The target is the PUB domain of mouse spermatogenesis-associated protein 2: ALHCAFSMLETMAINLFLFPWKKEFRSIKTYTGPFVYYVKSTLLEKDIRAILRFMGYEPELGTVYKLKELVES

The starting design is a 93-residue minibinder: DNYNISKKNAKKVAKKLRKIFRKMYNLVASGEVTSEAELDAVVRELLAEMDSGKFKSFMSEKMPGITDRDFARLKNRLKGLAVLLKAHIRSLN

Predicted complex (target, then binder):
């Protein structure tokens, strides 16, 4: 419920800040995994978009978001 | 390939950030904050904490070279978590 969704997004927010070079954070697929289970099932799409933009992601392929803040060689 | 923070300092920063984020969460989860207006006030207080000299000194010590852009990113992360909590408050109506 709320605590699981918050904990997941909290961890994402902290990890994106501390470890922006990690390749697993360069994109988020909103159609798979824990994201679907905890976040997408409980929120309106507009709220999901707002959250992801605040985390530094931009939509690329509808259900895929790419981290815009990160520049890697 | 860019490694800007030690594991020890990363743990300390993560712990500090988690404390800040959990202040907001705990107030909503406990039922102390029940409106978006009340949550907005909490967010403003937490943003001010992130602008404080005490917080900036802590972060500069743990993450040498931290920039104003990095602080803006942190403040945005707080705002993102607040969106989740606002959606929760709306669902209770």
């Amino acid at each position: 419920a709320l605590h699981c969704a918050f904990s997941m997004l909290e961890t994402m927010a902290i990890n994106l800040f501390l470890f922006p070079w990690k390749k697993e954070f360069r994109s988020i697929k909103t159609y798979t995994g824990p994201f679907v289970y905890y976040v997408k099932s409980t929120l309106l799409e507009k709220d999901i978009r707002a959250i992801l933009r605040f985390m530094g992601y931009e939509p690329e392929l509808g259900t895929v978001y790419k981290l815009k803040e990160l520049v890697e060689s | 390939d860019n490694y800007n923070i030690s594991k020890k300092n990363a743990k300390k920063v993560a712990k500090k950030l988690r404390k800040i984020f959990r202040k907001m969460y705990n107030l909503v989860a406990s039922g102390e904050v029940t409106s978006e207006a009340e949550l907005d006030a909490v967010v403003r207080e937490l943003l001010a904490e992130m602008d404080s000299g005490k917080f900036k000194s802590f972060m500069s010590e743990k993450m040498p070279g931290i920039t104003d852009r990095d602080f803006a990113r942190l403040k945005n992360r707080l705002k993102g978590l607040a969106v989740l909590l606002k959606a929760h408050i709306r669902s209770l109506n």

The site is mostly helical and largely hydrophobic. Target residues L2, F6, L9, A13 and I14 form a nonpolar strip, interrupted by the acidic E10, that leads to F17, L18 and the loop at F19 to W21. Another target helix contributes D47, I51, F54 and M55. The binder covers this surface mainly with its first and fourth helices.

All structures and effects here are computed predictions, and real binding may differ. Each mutant is built on and compared with the reference, meaning the best design so far.

## Mutant 1: K79->L

Binder K79, in helix 4, lies against target F54. With leucine here, the mutant comes out about level in the prediction. L79 meets the same ring, which suggests that the aliphatic stem of lysine already does the job.

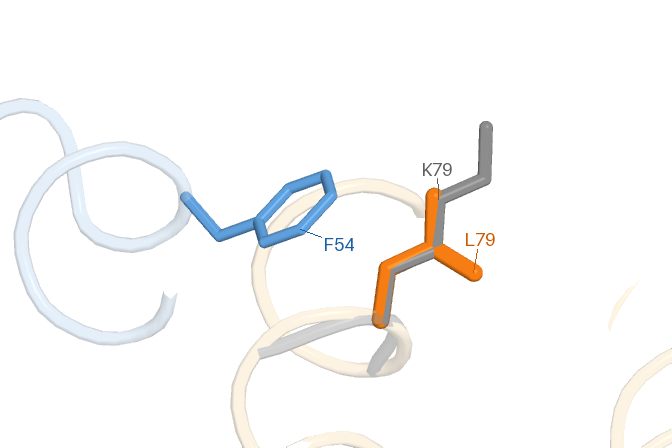
K79->L beside target F54, with the old side chain gray, the new one orange and the target blue. Throughout, dashed lines are the polar contacts of just the one model drawn; the text follows the consensus of the predictions, so the two can differ.

## Mutant 2: L81->W

Tryptophan replaces binder L81, which sits in helix 4 among target F6, L9, E10 and M55. The mutant underperforms badly in silico. W81 still reaches F6, L9 and E10 but loses M55, and binder helix 1 gives up contacts too, including L17 with target I14. The indole is probably too bulky to let both helices seat as before.

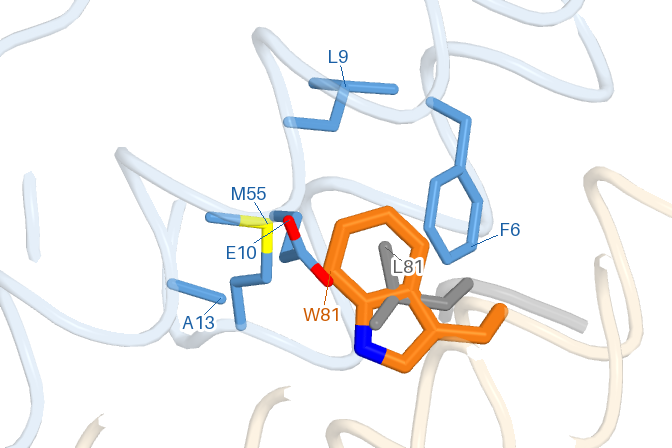
L81->W among target F6, L9, E10, A13 and M55.

## Mutant 3: Y3->F

Y3, in the binder's N-terminal loop, only grazes target W21. Removing its hydroxyl makes no appreciable difference to the prediction. F3 brushes target F17 and L18 instead, apparently too lightly to matter.

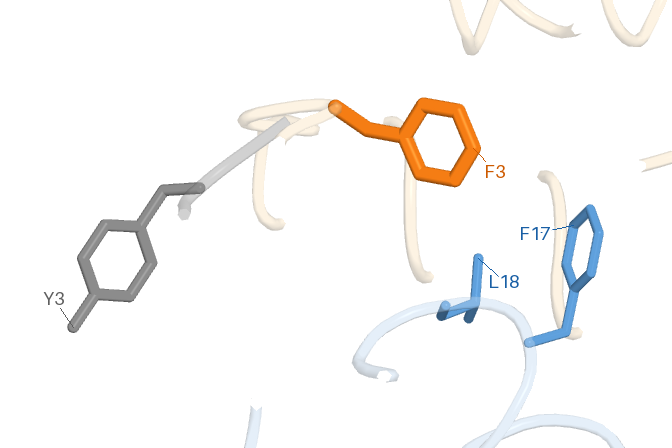
Y3->F near target F17 and L18, with the old binder superposed on the new pose.

## Mutant 4: L81->R

Binder L81, the neighbour of target F6, L9, E10 and M55, now becomes arginine. This mutant comes out behind in the prediction. R81 stays against F6, L9 and E10 and hydrogen-bonds to the L9 backbone, but it loses M55 and forms no salt bridge with E10. The likely cost is an unpaired charge in mostly nonpolar surroundings.

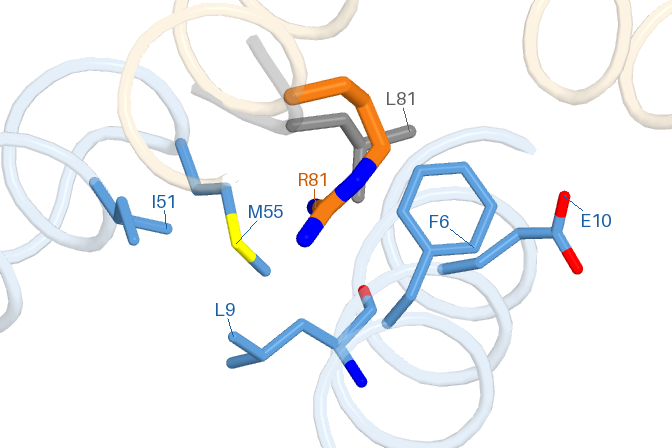
L81->R with target F6, L9, E10, I51 and M55.

## Mutant 5: L85->M

One turn along helix 4, binder L85 rests on target L2 and F6. Methionine in its place performs much like the reference in silico. M85 keeps both partners, as one might expect from a flexible hydrophobic residue of similar size.

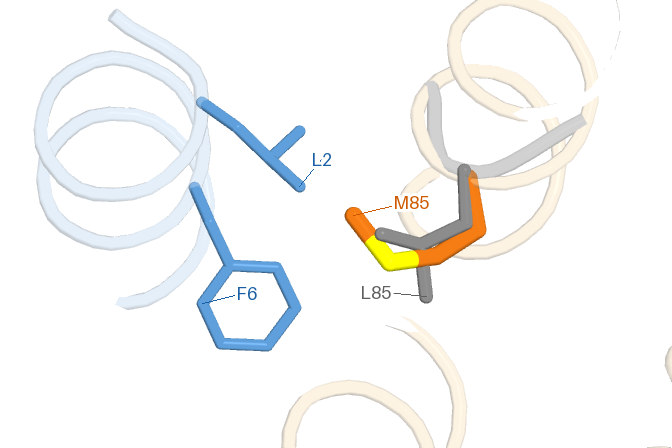
L85->M next to target L2 and F6.

## Mutant 6: L85->Q

The same binder leucine, against target L2 and F6, is exchanged for polar glutamine. The prediction is essentially unchanged. Q85 retains F6 and lets go of L2, so this position seems less demanding than position 81.

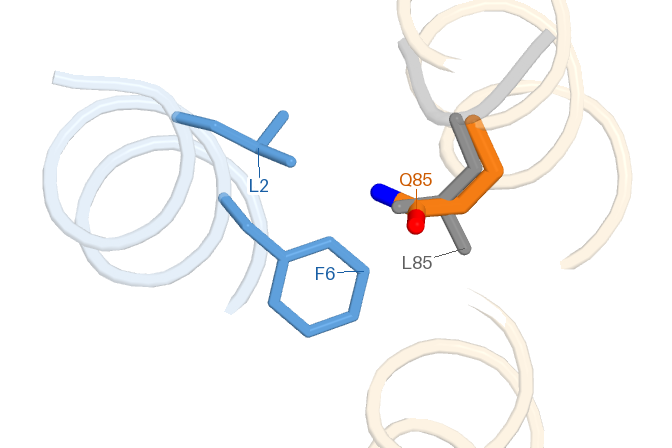
L85->Q alongside target L2 and F6.

## Mutant 7: Y3->W

Binder Y3, with its glancing approach to target W21, is enlarged to tryptophan. In silico, the result is roughly a tie. W3 lies against target F17 and L18 and hydrogen-bonds to the F17 backbone, while binder A10 loses target F19. The gains and losses may cancel.

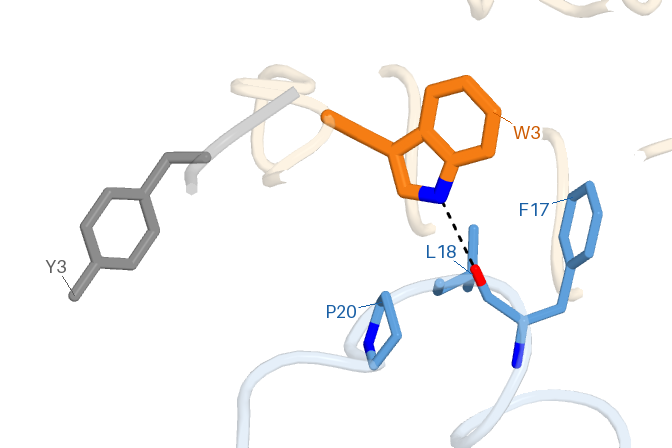
Y3->W with target F17, L18 and P20, the old binder overlaid on the new pose.

## Mutant 8: N2->R

Arginine replaces binder N2, another loop residue that just reaches target W21. The mutant comes out neither ahead nor behind in the prediction. R2 extends to target P20, L70 and V71, but binder R77 loses its salt bridge with target E69. Reaching further around the rim brings no evident net benefit.

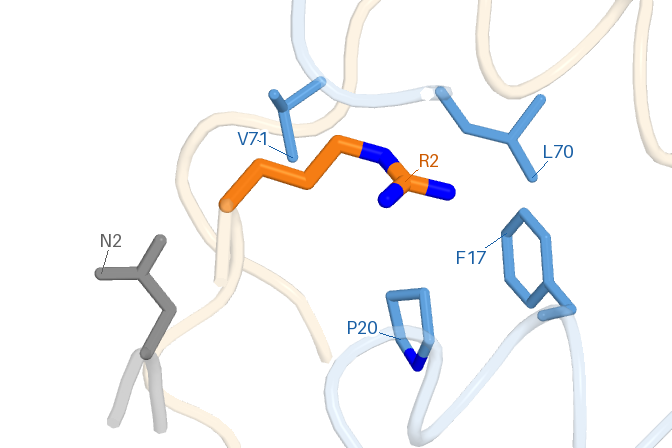
N2->R with target F17, P20, L70 and V71, the old binder superposed on the new pose.

## Mutant 9: G80->I

Binder G80, in helix 4, faces target I51, F54 and M55 with only marginal contact. Given an isoleucine here, the design falls far behind in the prediction. I80 does engage those residues, but binder N76 loses target F54 and binder R77 loses its hydrogen bond to the target M55 backbone. Glycine probably allows a close approach of the helix that a branched side chain obstructs.

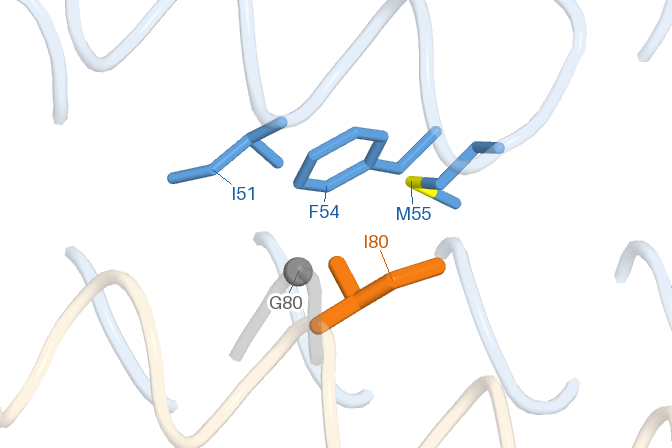
G80->I opposite target I51, F54 and M55.

## Mutant 10: D1->S

The binder's first residue, D1, has no persistent contact with the target and is changed to serine. This mutant outperforms the starting design in silico and becomes the reference. S1 has no stable partner either, so the contacts do not explain the gain.

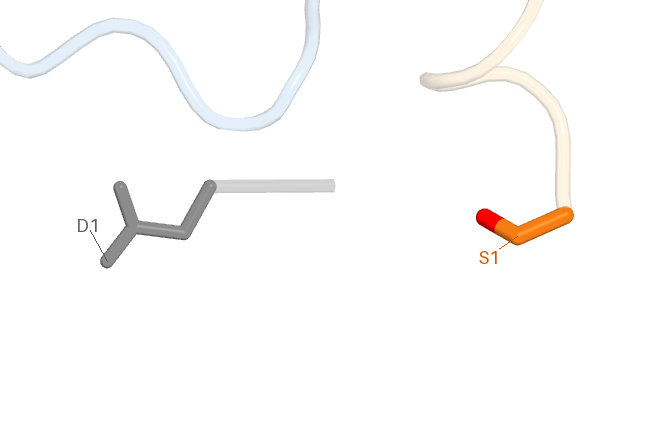
D1->S, with the old binder overlaid on the new pose and no target residue near enough to draw.

## Mutant 11: R77->K

Lysine replaces binder R77 in helix 4. The arginine lies against target A13 and M55, hydrogen-bonds to both backbones and forms a salt bridge with target E69. The mutant comes out slightly ahead in the prediction, and K77 is carried forward with S1.

K77 keeps A13, M55 and the M55 hydrogen bond and adds target L16, while the salt bridge and the A13 hydrogen bond disappear. Binder L17 also gains target F17. A smaller head group may simply fit this spot more easily.

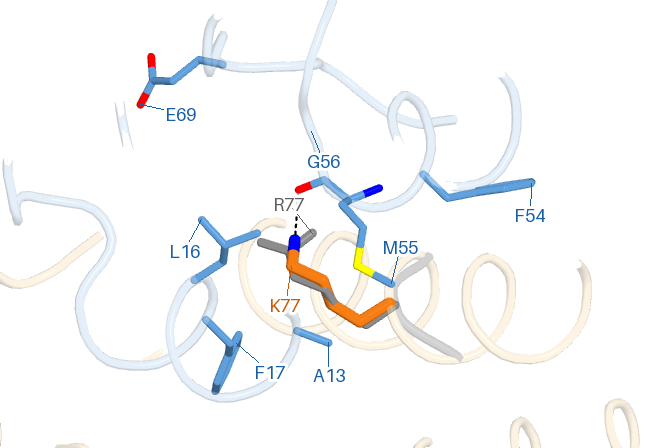
R77->K amid target A13, L16, F17, F54, M55 and E69.

## Mutant 12: K77->A

Binder K77 is cut back to alanine, removing the chain that reaches target A13, L16 and M55 and the amine that bonds to the M55 backbone. The mutant narrowly outperforms the reference in silico and takes its place, carrying S1 and A77.

A77 only skims target A13 and F54, while binder R73 gains a hydrogen bond to the target L16 backbone. Perhaps a long, charged side chain costs a little more to accommodate here than its contacts return.

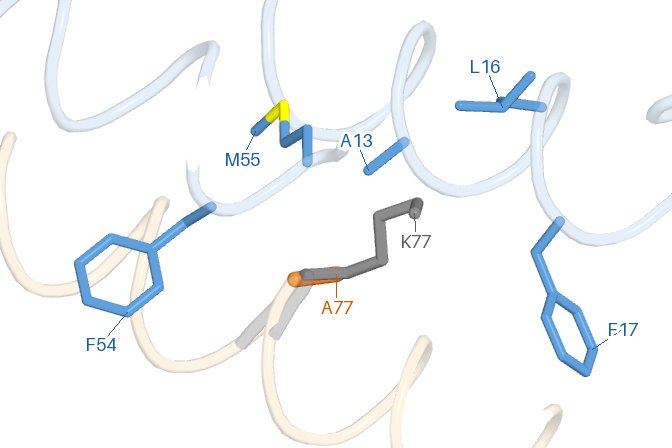
K77->A with target A13, L16, F17, F54 and M55.

## Mutant 13: L74->V

Binder L74, in helix 4, leans on target F17. Shortening it to valine leaves the design on a par with the reference in silico. V74 still reaches the ring, so either aliphatic residue seems adequate.

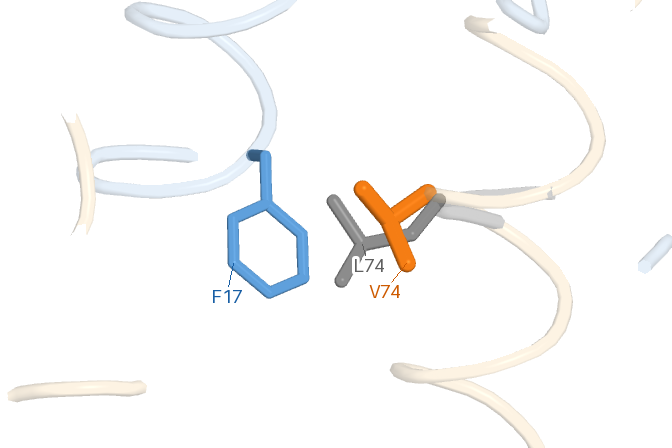
L74->V beside target F17.

## Mutant 14: D70->F

Phenylalanine replaces binder D70, a helix 4 residue that in the current reference only brushes target F17. The prediction hardly moves. F70 makes fuller contact with F17, while binder A10 loses target F19. Since binder L17, M59, M63 and L74 already surround target F17, another ring may have little to add.

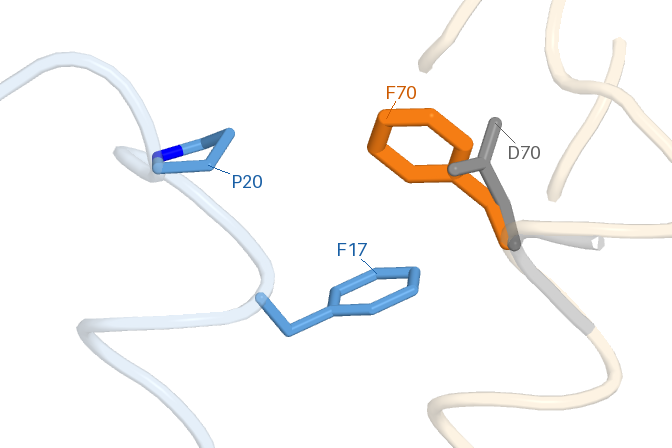
D70->F near target F17 and P20.

## Mutant 15: T67->S

Binder T67 sits in the loop before helix 4, without a lasting target contact. The serine mutant finishes about even in the prediction. S67 also stays clear of the target, consistent with a conservative change outside the interface.

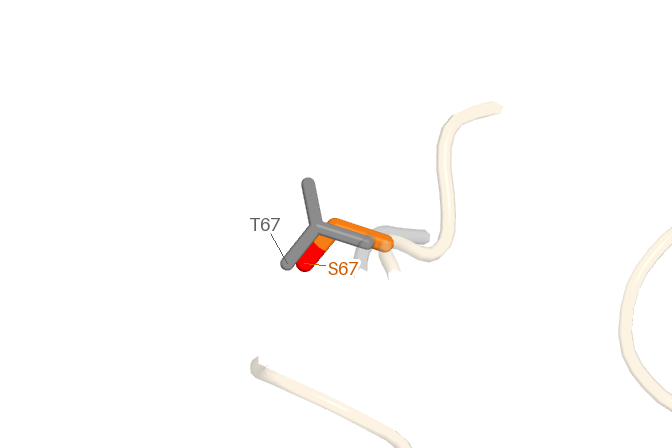
T67->S, with no target residue close enough to show.

## Mutant 16: Y25->M

In helix 1, binder Y25 spans target L2, H3 and F6. Methionine here roughly matches the reference in silico. M25 keeps H3 and F6 but not L2, and neighbouring binder M24 picks up target F6, which may compensate for the missing ring.

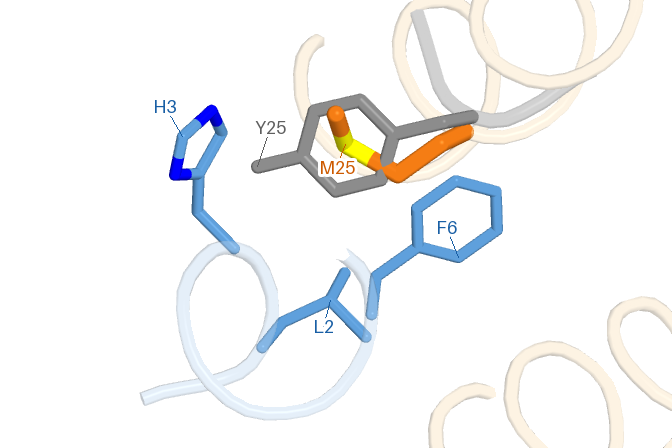
Y25->M with target L2, H3 and F6.

## Mutant 17: I66->F

Binder loop residue I66, at the fringe of target F17, becomes phenylalanine. Neither design has a clear lead in the prediction. F66 settles against F17, and binder R18 loses target I14. As at position 70, more aromatic contact with F17 seems to offer no net gain.

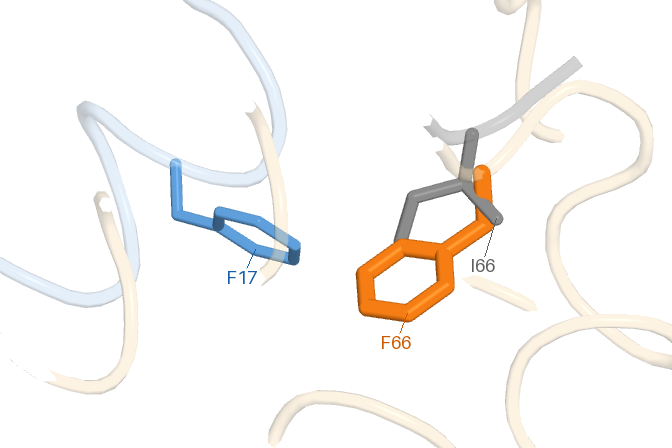
I66->F next to target F17.

## Mutant 18: R22->Y

Tyrosine replaces binder R22, which lies along target E10 from helix 1 and forms a salt bridge with it. The mutant holds level in silico. Y22 contacts target H3, F6 and E10 and hydrogen-bonds to H3. Binder R18 takes over the salt bridge, which could be why the lost charge is tolerated.

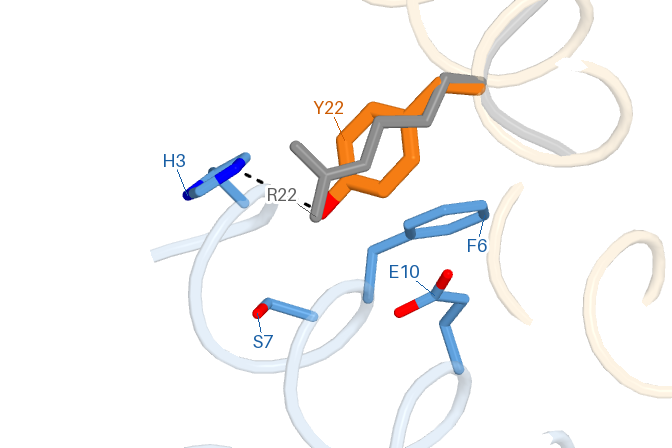
R22->Y among target H3, F6, S7 and E10.

## Mutant 19: Y3->F

Phenylalanine returns at binder position 3, now in the S1/A77 background, where Y3 lightly touches target F17, L18, P20 and W21. The predicted outcome is about the same as for the reference. F3 makes only faint contact with F17 and W21, again suggesting that the hydroxyl matters little.

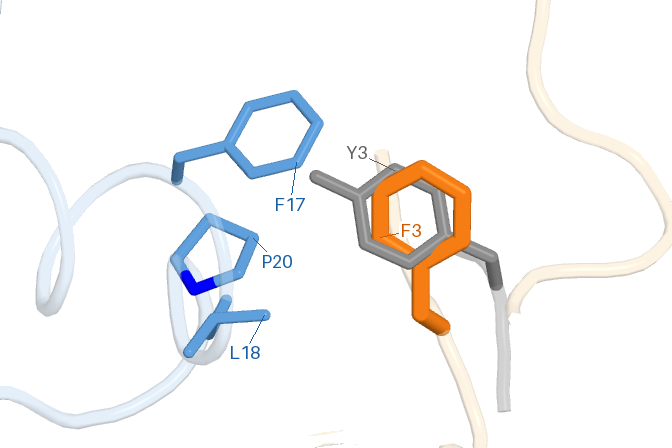
Y3->F near target F17, L18 and P20.

## What the target wants

The best design is mutant 12, which differs from the start by D1->S/R77->A. It comes out far ahead of the starting design in the prediction, and its interface is modelled with confidence.

Its sequence is: SNYNISKKNAKKVAKKLRKIFRKMYNLVASGEVTSEAELDAVVRELLAEMDSGKFKSFMSEKMPGITDRDFARLKNALKGLAVLLKAHIRSLN

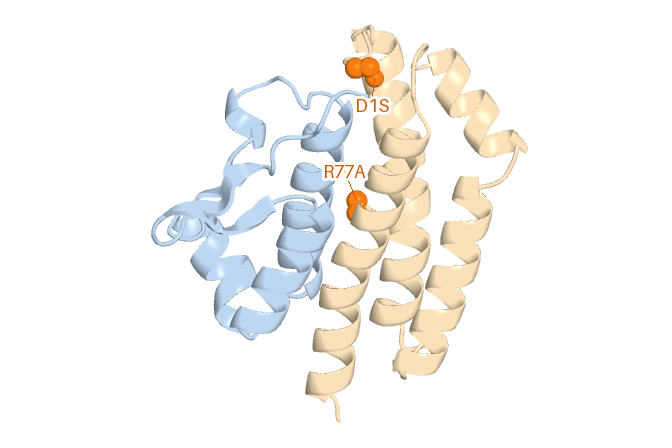
The final complex, with the target pale blue, the binder pale orange and the side chains from D1->S/R77->A as orange spheres.

The predictions favor a hydrophobic face on binder helix 4, with L81, L84 and L85 around target F6, V83 against target I51 and F54, and L74 on target F17. From helix 1, binder L17, F21 and Y25 cover the target strip from F17 back to L2. Binder R22 and R90 pair with target E10 and D47, respectively. Several of these positions are never substituted, so their roles rest on the modelled structure alone.

Fit appears to matter most in the middle of helix 4. The predictions prefer leucine at binder position 81 to tryptophan or arginine, and strongly prefer glycine at 80 to isoleucine. At 77 they lean slightly toward lysine over arginine, and slightly toward alanine over lysine. They also favor serine over aspartate at position 1, for no reason visible in the contacts.

Binder positions 22, 25, 74, 79 and 85 accept the alternatives tried, while larger side chains at 2, 3, 66 and 70 add contacts without a predicted advantage. On this computed evidence, the thing to avoid is extra bulk or positive charge at binder positions 77 and 81, or a branched side chain at 80, where the helix runs close to target L9, A13, F54 and M55.